# Reading a nanobody interface on WhiB, swap by swap

How do you hold a surface that is both greasy and positively charged? The site here is built mostly from helices. Isoleucine, leucine and valine side chains offer oily patches, but lysines and arginines stand among them, and a nearby loop of glycine and alanine gives a side chain little to grip. A binder has to cover the oil, answer the charge and fit closely against the small residues.

The target is WhiB, a transcriptional regulator from Actinomycetota, whose family is known for binding iron-sulfur clusters. The binder is a nanobody. Every structure and every verdict on binding below is computed, and no experiment stands behind them.

Target sequence: MAALPDDSWEHKAACRGPQSQVFFPPPRFERKDEKLSREGRAKAICGQCSVIKDCLSYALDIREPHGIWGGANEAERRQVLLTRDIQAAS

Starting nanobody: QVQLQESGGGLVQAGGSLTLSCAVSGLTSGINTMGWFRQAPGKEREFVAAINDLVDLTYYTDSVKGRFTISRDNAKNTVFLQMNSLKPEDTAVYYCAAAFLLLGTLNPEEEEYDYWGQGTQVTVSS

Folding the sequences together gives this model.
């Protein structure tokens, strides 16, 4: 349960500001250029976040399937997990 | 802006060791991937190693695995490349590179790095 300072890092997260919608895809079709623009804005916010590592670690641990967490989109998080599995099997 | 300054290059005999350093300064928020590339005379610049400190992963090109170690001292904003068992084929200009939130890359594409140092010469004599 020491890994549960998730609640404390959530209060410090930069993404809880007025632009929180950029962290999740809209409920409609999204063109590739729209997705890149939205994710770029979200990642810029994450880059200034003091708890970015805690946020990303949490999302990786629970295998969060949606949204941008710790500066990483869904595909990037999948790639990180794959890389960890490959290096651990060595 | 982000500034990268390499140091530690020089002349070393084959079998020897060198440690390269890259000091990172400026607006470093969001710079979470650091890497080393090298360019031998008459060849294209090639990926050597990278480290991402958000996920604690390192990546190496095959020709340096087991001989080179990349590490990072976040307190000093410095990235190191420890080069052991050096060979004449390691002779090159070594460049430090940095990327804004470059996560999950298994691909050593230099186009994905946003910032570059000016390079430091490493010469390995036989």
């Amino acid at each position: 349960m020491a890994a549960l300072p998730d609640d404390s890092w959530e209060h410090k997260a930069a993404c809880r500001g007025p632009q929180s919608q950029v962290f999740f895809p809209p409920p409609r079709f999204e063109r590739k250029d729209e997705k890149l623009s939205r994710e770029g804005r979200a990642k810029a916010i994450c880059g200034q976040c003091s708890v970015i590592k805690d946020c990303l670690s949490y999302a990786l641990d629970i295998r969060e399937p949606h949204g941008i967490w710790g500066g990483a989109n869904e595909a990037e998080r999948r790639q990180v997990l794959l890389t960890r599995d490959i290096q651990a099997a060595s | 802006q982000v500034q990268l300054q390499e140091s530690g290059g020089g002349l070393v005999q084959a079998g020897g060791s060198l440690t390269l350093s890259c000091a990172v300064s400026g607006l470093t928020s969001g710079i979470n991937t650091m890497g080393w590339f090298r360019q031998a005379p008459g060849k294209e610049r090639e990926f050597v190693a990278a480290i991402n400190d958000l996920v604690d992963l390192t990546y190496y090109t095959d020709s340096v695995k087991g001989r080179f170690t990349i590490s990072r001292d976040n307190a000093k904003n410095t990235v190191f490349l420890q080069m052991n068992s050096l060979k004449p084929e390691d002779t090159a200009v070594y460049y430090c590179a940095a990327a804004f939130l470059l996560l999950g890359t298994l691909n050593p594409e230099e186009e994905e790095y946003d910032y570059w140092g000016q390079g430091t010469q490493v010469t390995v004599s036989s």

Residues are numbered sequentially along each chain, not by an antibody scheme. In the starting model, the binder's CDR2 does much of the work. L54 and V55 cover I52, L56 and V80 of the target, D56 forms a salt bridge with K53, and L57 lies against T83 and R84. CDR3 adds L101 on K43 and L103 on A72. Each candidate below is compared with the parent, the best design so far.

## L54Y with G104N

Q: Can you tell me whether L54Y in CDR2, together with G104N in CDR3, improves or worsens binding to the target?

A: Worsens it, by a large predicted margin, so the parent stays. The parent's L54 sits on I52, K53 and L56 of the target, while G104 only grazes E76 and Q79. In the candidate neither new residue is placed reliably. A likely reason is that tyrosine is bulkier and more polar than the leucine this oily patch accommodates, though the two swaps can't be separated.

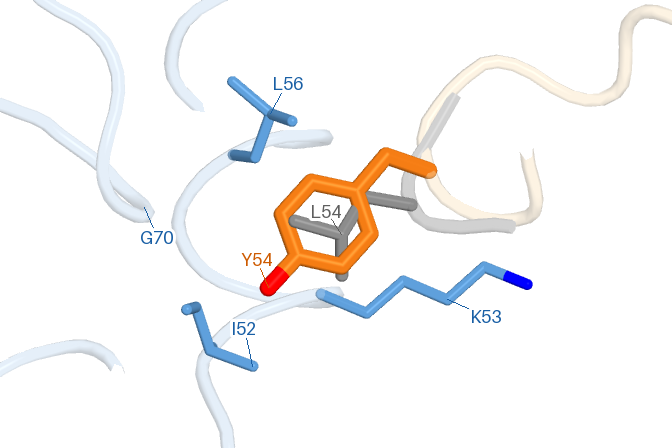
L54Y in close-up, with the old side chain gray, the new one orange and target residues I52, K53, L56 and G70 blue. These views use one predicted model apiece and draw its polar contacts as dashes; the text counts only contacts that most of the models share.

## F100K with E112P

Q: Which direction does the affinity for the target move with F100K and E112P, both in CDR3?

A: Nowhere, by prediction; it stays about level and the parent is kept. F100 makes only light contact with K43 and G47, and K100 makes no lasting contact at all. E112 touches nothing before the swap, and P112 touches nothing after it. Nearby, L101 gains packing on G47. With so little resting on either position in this parent, a level result is unsurprising.

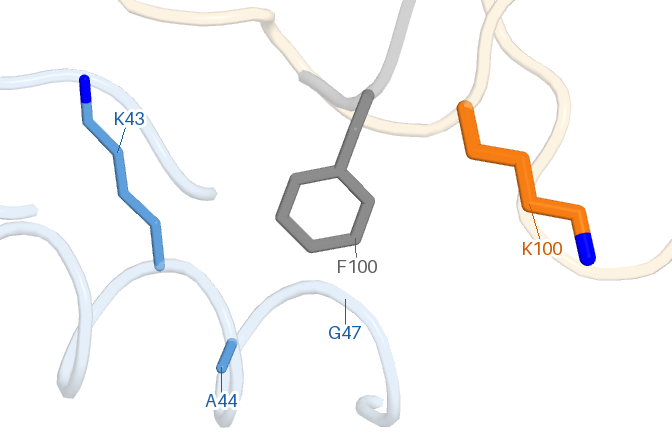
F100K in close-up, with target residues K43, A44 and G47.

## D53N with D56G

Q: Does the CDR2 pair D53N and D56G favour binding or disfavour it?

A: Disfavours it, and the predicted loss is large; the parent stands. D53 bonds to the target's K53 through its backbone, and D56 forms a salt bridge with the same lysine. Neither contact is modelled with confidence afterwards. Both swaps remove a negative charge beside a positive one, which probably hurts, but the pair doesn't show which loss matters more.

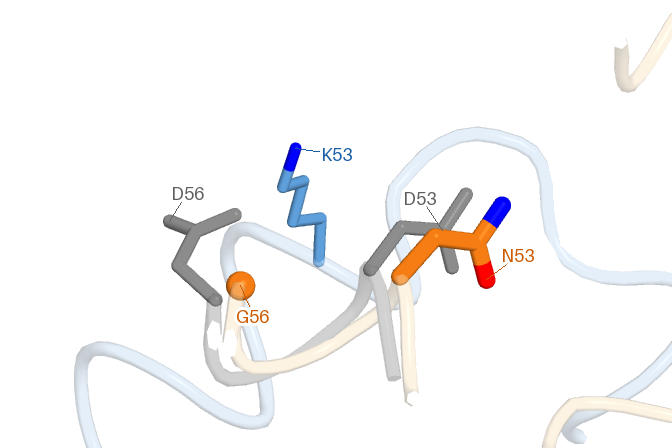
D53N and D56G in close-up, with target residue K53.

## D56V with L106T

Q: Does D56V in CDR2, joined by L106T in CDR3, weaken or strengthen binding to the target?

A: Weakens it, according to the prediction, and the parent carries on. D56 brings its salt bridge to K53, whereas L106 only brushes T83 in this parent. Neither replacement settles into a trustworthy position. Valine can't pair with a lysine's charge, so the lost salt bridge is the likelier cause, although L106T may contribute.

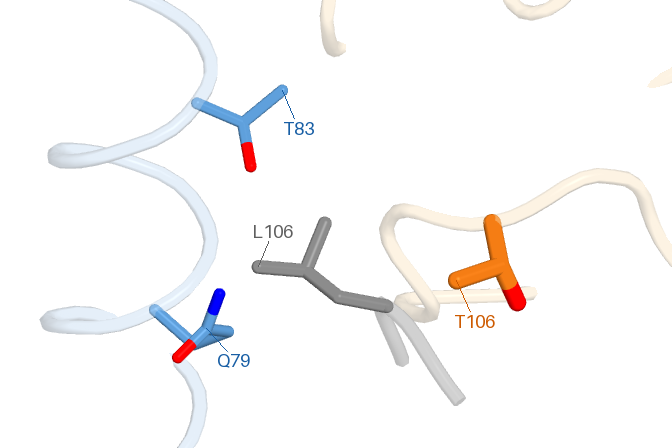
L106T in close-up, with target residues Q79 and T83.

## D53S

Q: Can you tell me whether D53S in CDR2, made alone, improves or worsens binding to the target?

A: Worsens it, in the model's estimate, so D53 remains in the parent. The listed contact doesn't change: S53 still makes the backbone hydrogen bond to K53 of the target. That bond therefore can't explain the drop. One inference is that aspartate's negative charge helps simply by being near the lysine, and serine has no charge to offer.

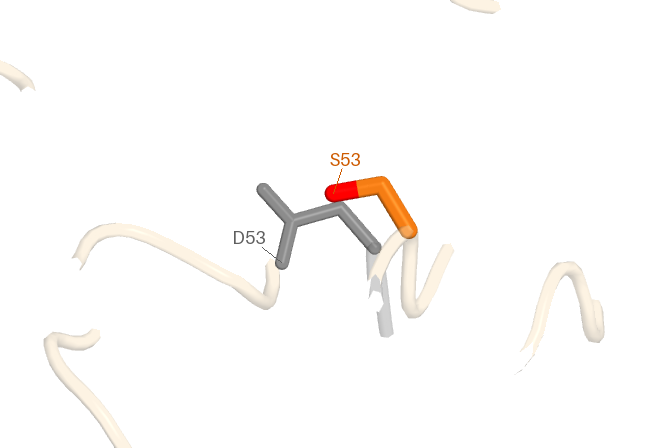
D53S in close-up, where no target residue is close enough to be drawn.

## D56E with L57Y

Q: Which direction does the affinity for the target move with D56E and L57Y, neighbours in CDR2?

A: Downward, with a large predicted fall; the parent is unchanged. D56 holds K53 in a salt bridge, and L57 packs on T83 and R84. Both contacts lose their reliable placement. Glutamate keeps the charge but is longer, and tyrosine is much bulkier than leucine, so size may be the problem at one position or both.

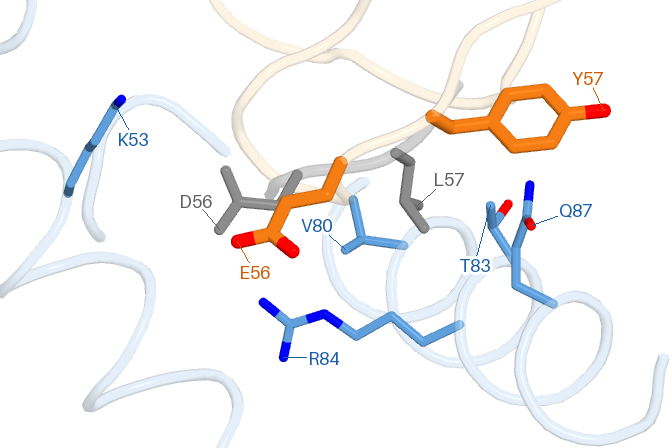
L57Y and D56E in close-up, with target residues K53, V80, T83, R84 and Q87.

## L103G

Q: Does L103G in CDR3 favour binding or disfavour it?

A: Favours it, by a large predicted margin, and the candidate becomes the new parent. L103 packs on A72 of the target, and G103 touches nothing steadily. Other CDR3 residues gain instead: F100 packs on G47, L101 on G71 and L106 on E76. V55 gives up its packing on L56. Removing a bulky side chain may let the rest of the loop sit closer, so one lost contact buys several.

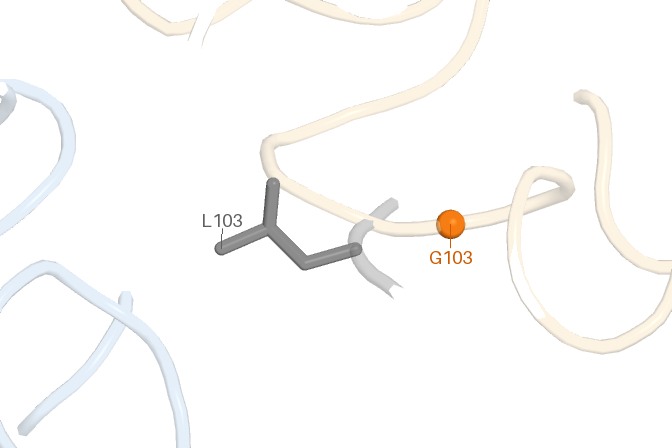
L103G in close-up, the old binder laid onto the new pose, with no target residue close enough to be drawn.

## S29N with Y59L

Q: Does S29N in CDR1, paired with Y59L in CDR2, weaken or strengthen binding to the target?

A: Strengthens it, the prediction says, and this candidate is the next parent. The side chain of S29 bonds to the backbone of G47, while N29 bonds to Q48. Y59 packs on T83, but L59 only skims Q87. V55 recovers its packing on L56, and L57 loses R84. The contacts don't clearly explain the gain, and the pair alone can't say which swap earns it.

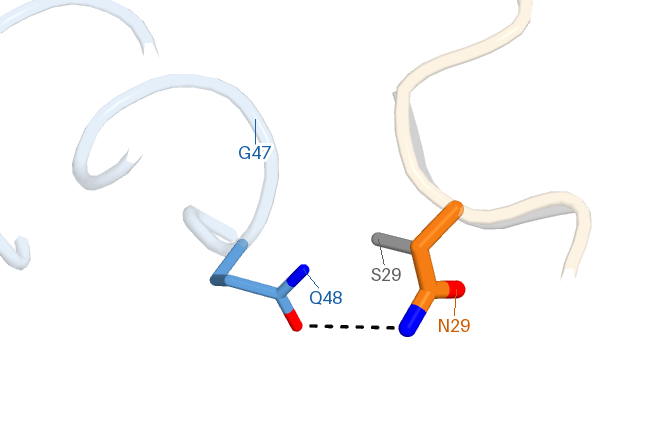
S29N in close-up, with target residues G47 and Q48.

## L57N

Q: Can you tell me whether L57N in CDR2 improves or worsens binding to the target?

A: Worsens it, with a large predicted loss, and the parent keeps its leucine. L57 packs on T83 of the target, and N57 has no dependable placement. Asparagine is polar where leucine is oily, so it probably gives up the packing without a clear replacement. Here the swap stands alone, so the loss belongs to this position.

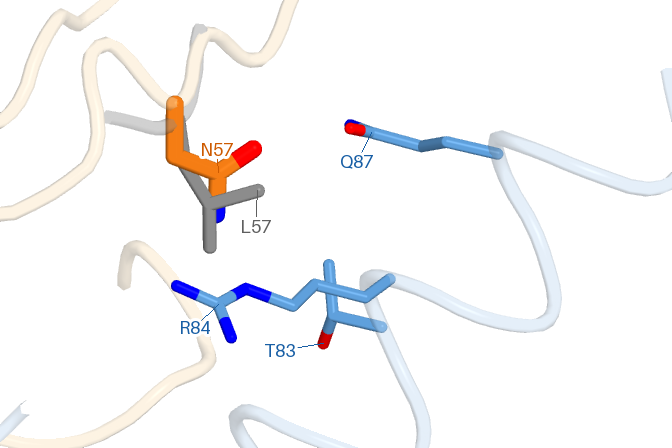
L57N in close-up, the variant laid onto the earlier design's pose, with target residues T83, R84 and Q87.

## N29S

Q: Which direction does the affinity for the target move when CDR1 returns to serine with N29S?

A: Nowhere, as far as the prediction can tell, and the parent keeps N29. The asparagine bonds to Q48; the serine bonds to Q48 and also to the backbone of G47. Both are small, polar residues that can hydrogen-bond, which fits the level result. It also hints that Y59L supplied more of the earlier gain than S29N did.

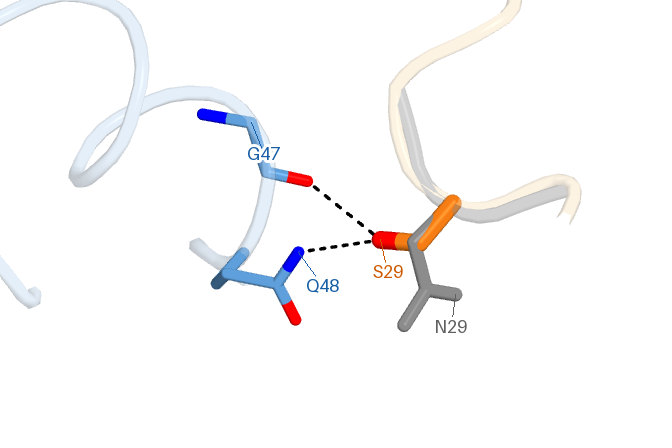
N29S in close-up, with target residues G47 and Q48.

## L59Y with L101Q

Q: Do L59Y in CDR2 and L101Q in CDR3 together favour binding or disfavour it?

A: Disfavour it, by prediction, so the parent holds. L59 grazes Q87, and Y59 grazes T83. L101 packs on K43 and G71; Q101 keeps K43, adds I52 and bonds to K43's backbone, but loses G71. L57 regains R84. Elsewhere, N29 loses Q48, F100 loses A44 and L106 loses V80. The local gains may not repay those wider losses, and the blame can't be divided.

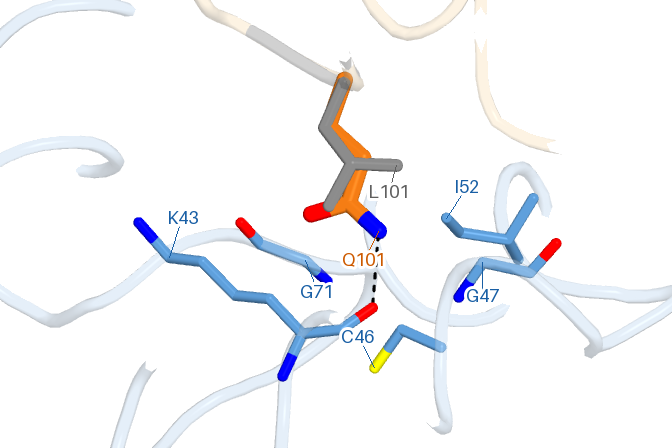
L101Q in close-up, with target residues K43, C46, G47, I52 and G71.

## G30N

Q: Does G30N in CDR1 weaken or strengthen binding to the target?

A: Weakens it, in the computed ranking, and G30 stays in the parent. G30 only grazes G47, while N30 packs on it. The price appears next door: N29 loses its hydrogen bond to Q48, and F100 loses its packing on K43 and A44. The added bulk probably disturbs neighbours that matter more than the new contact.

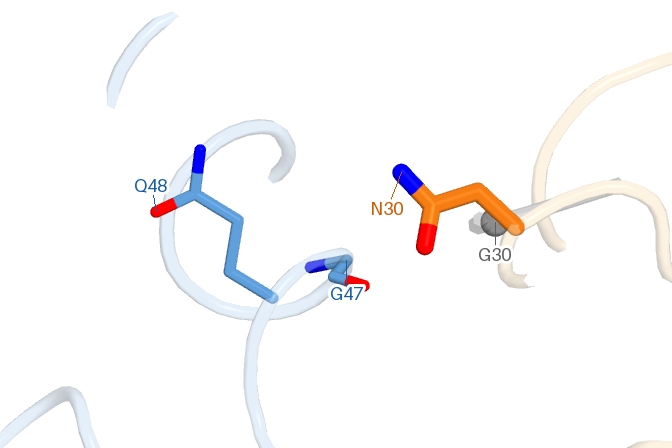
G30N in close-up, with target residues G47 and Q48.

## N29L with A99S

Q: Can you tell me whether N29L in CDR1, alongside A99S in CDR3, improves or worsens binding to the target?

A: Worsens it, and the predicted drop is large; the parent is retained. N29 bonds to Q48, but L29 makes no steady contact. Position 99 touches nothing before or after. I31 gains packing on G47, while F100 loses its own there. Leucine's side chain can't hydrogen-bond to Q48, which is a plausible cause, though A99S comes along too.

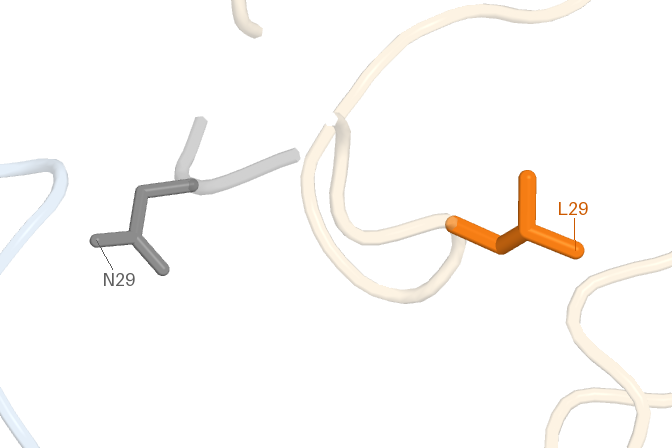
N29L in close-up, the old binder laid onto the new pose, with no target residue close enough to be drawn.

## L106Y

Q: Which direction does the affinity for the target move with L106Y in CDR3?

A: Downward, by prediction, so L106 remains in the parent. The leucine packs on E76, Q79 and V80 of the target. The tyrosine keeps Q79 and V80 but trades E76 for T83. The number of neighbours is the same, so the contacts alone don't settle the matter; tyrosine's extra bulk may simply fit less well.

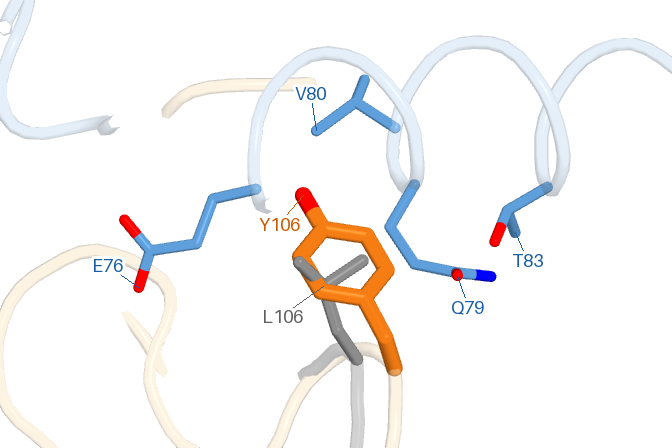
L106Y in close-up, with target residues E76, Q79, V80 and T83.

## D53Q with L101E

Q: Does the combination of D53Q in CDR2 and L101E in CDR3 favour binding or disfavour it?

A: Disfavours it, with a large predicted loss, and the parent survives. D53 has its backbone bond to K53, and L101 packs on K43 and G71. Neither replacement is positioned convincingly. Glutamine drops the charge near K53, and glutamate puts a charge where an oily side chain had packed. Either could hurt, and the pair doesn't separate them.

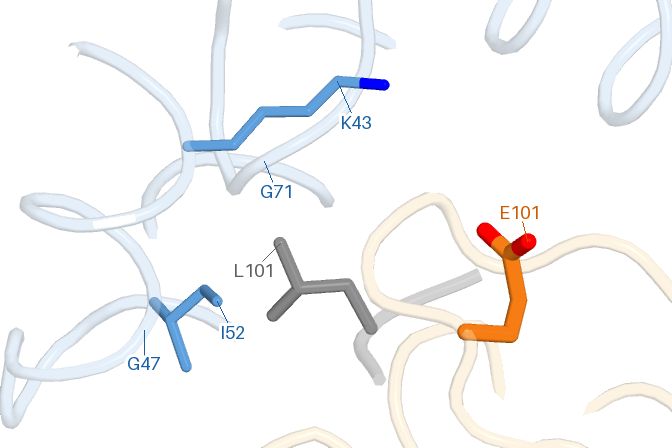
L101E in close-up, with target residues K43, G47, I52 and G71.

## T58G

Q: Does T58G in CDR2 weaken or strengthen binding to the target?

A: Weakens it, by a large predicted margin, so the parent keeps T58. The threonine's backbone bonds to Q87 of the target, and G58 can't be placed with confidence. Glycine still has a backbone, but it is more flexible, so this stretch of CDR2 may hold its shape less well.

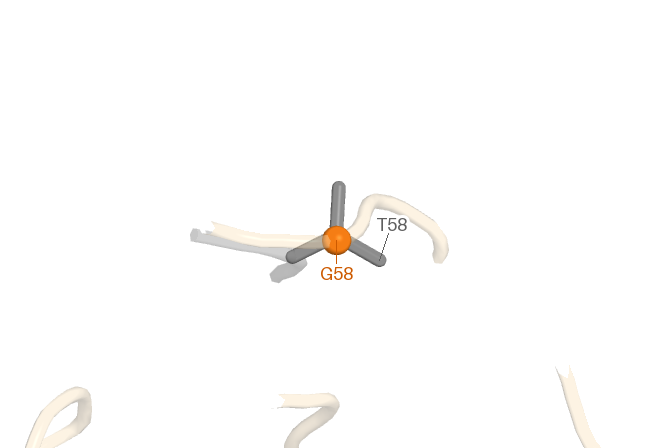
T58G in close-up, the variant laid onto the earlier design's pose, with no target residue close enough to be drawn.

## The design that stands at the end

The overall best is the parent carrying L103G, S29N and Y59L. It is predicted to bind far better than the starting nanobody, and its modelled interface earns moderate confidence.

Final nanobody: QVQLQESGGGLVQAGGSLTLSCAVSGLTNGINTMGWFRQAPGKEREFVAAINDLVDLTLYTDSVKGRFTISRDNAKNTVFLQMNSLKPEDTAVYYCAAAFLLGGTLNPEEEEYDYWGQGTQVTVSS

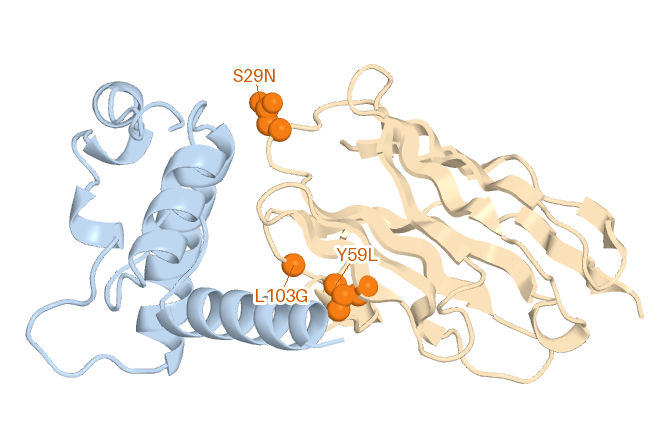
The whole final complex, with the target pale blue, the binder pale orange and the side chains that differ from the start shown as orange spheres.

## What this target wants from a binder

The predictions favor a CDR2 that answers K53 with acid and covers the oily surface around it. At 53, aspartate outranks serine, asparagine and glutamine, though only serine was tested alone. At 56, aspartate outranks glycine, valine and even the longer glutamate, always in paired swaps, so both charge and length seem to matter. L57 should stay leucine: asparagine alone is costly, and tyrosine fails in company. L54 also looks best left as leucine, with less certainty, and T58 should not become glycine. At 59, leucine seems preferable to tyrosine, but no swap isolates it.

In CDR3, the predictions favor glycine at 103, which goes with better packing by F100, L101 and L106. Leucine suits 106 better than tyrosine, and probably better than threonine. At 101, glutamine and glutamate both appear in losing pairs, so an oily residue is the safer choice. F100K looked harmless only before F100 gained its packing on G47, so that result may not carry over.

In CDR1, a small polar residue serves at 29, where serine and asparagine rank alike and leucine looks poor. Glycine is preferred at 30. Above all, avoid losing acid near K53, putting polar groups where leucines pack, and adding bulk that disturbs neighbouring contacts.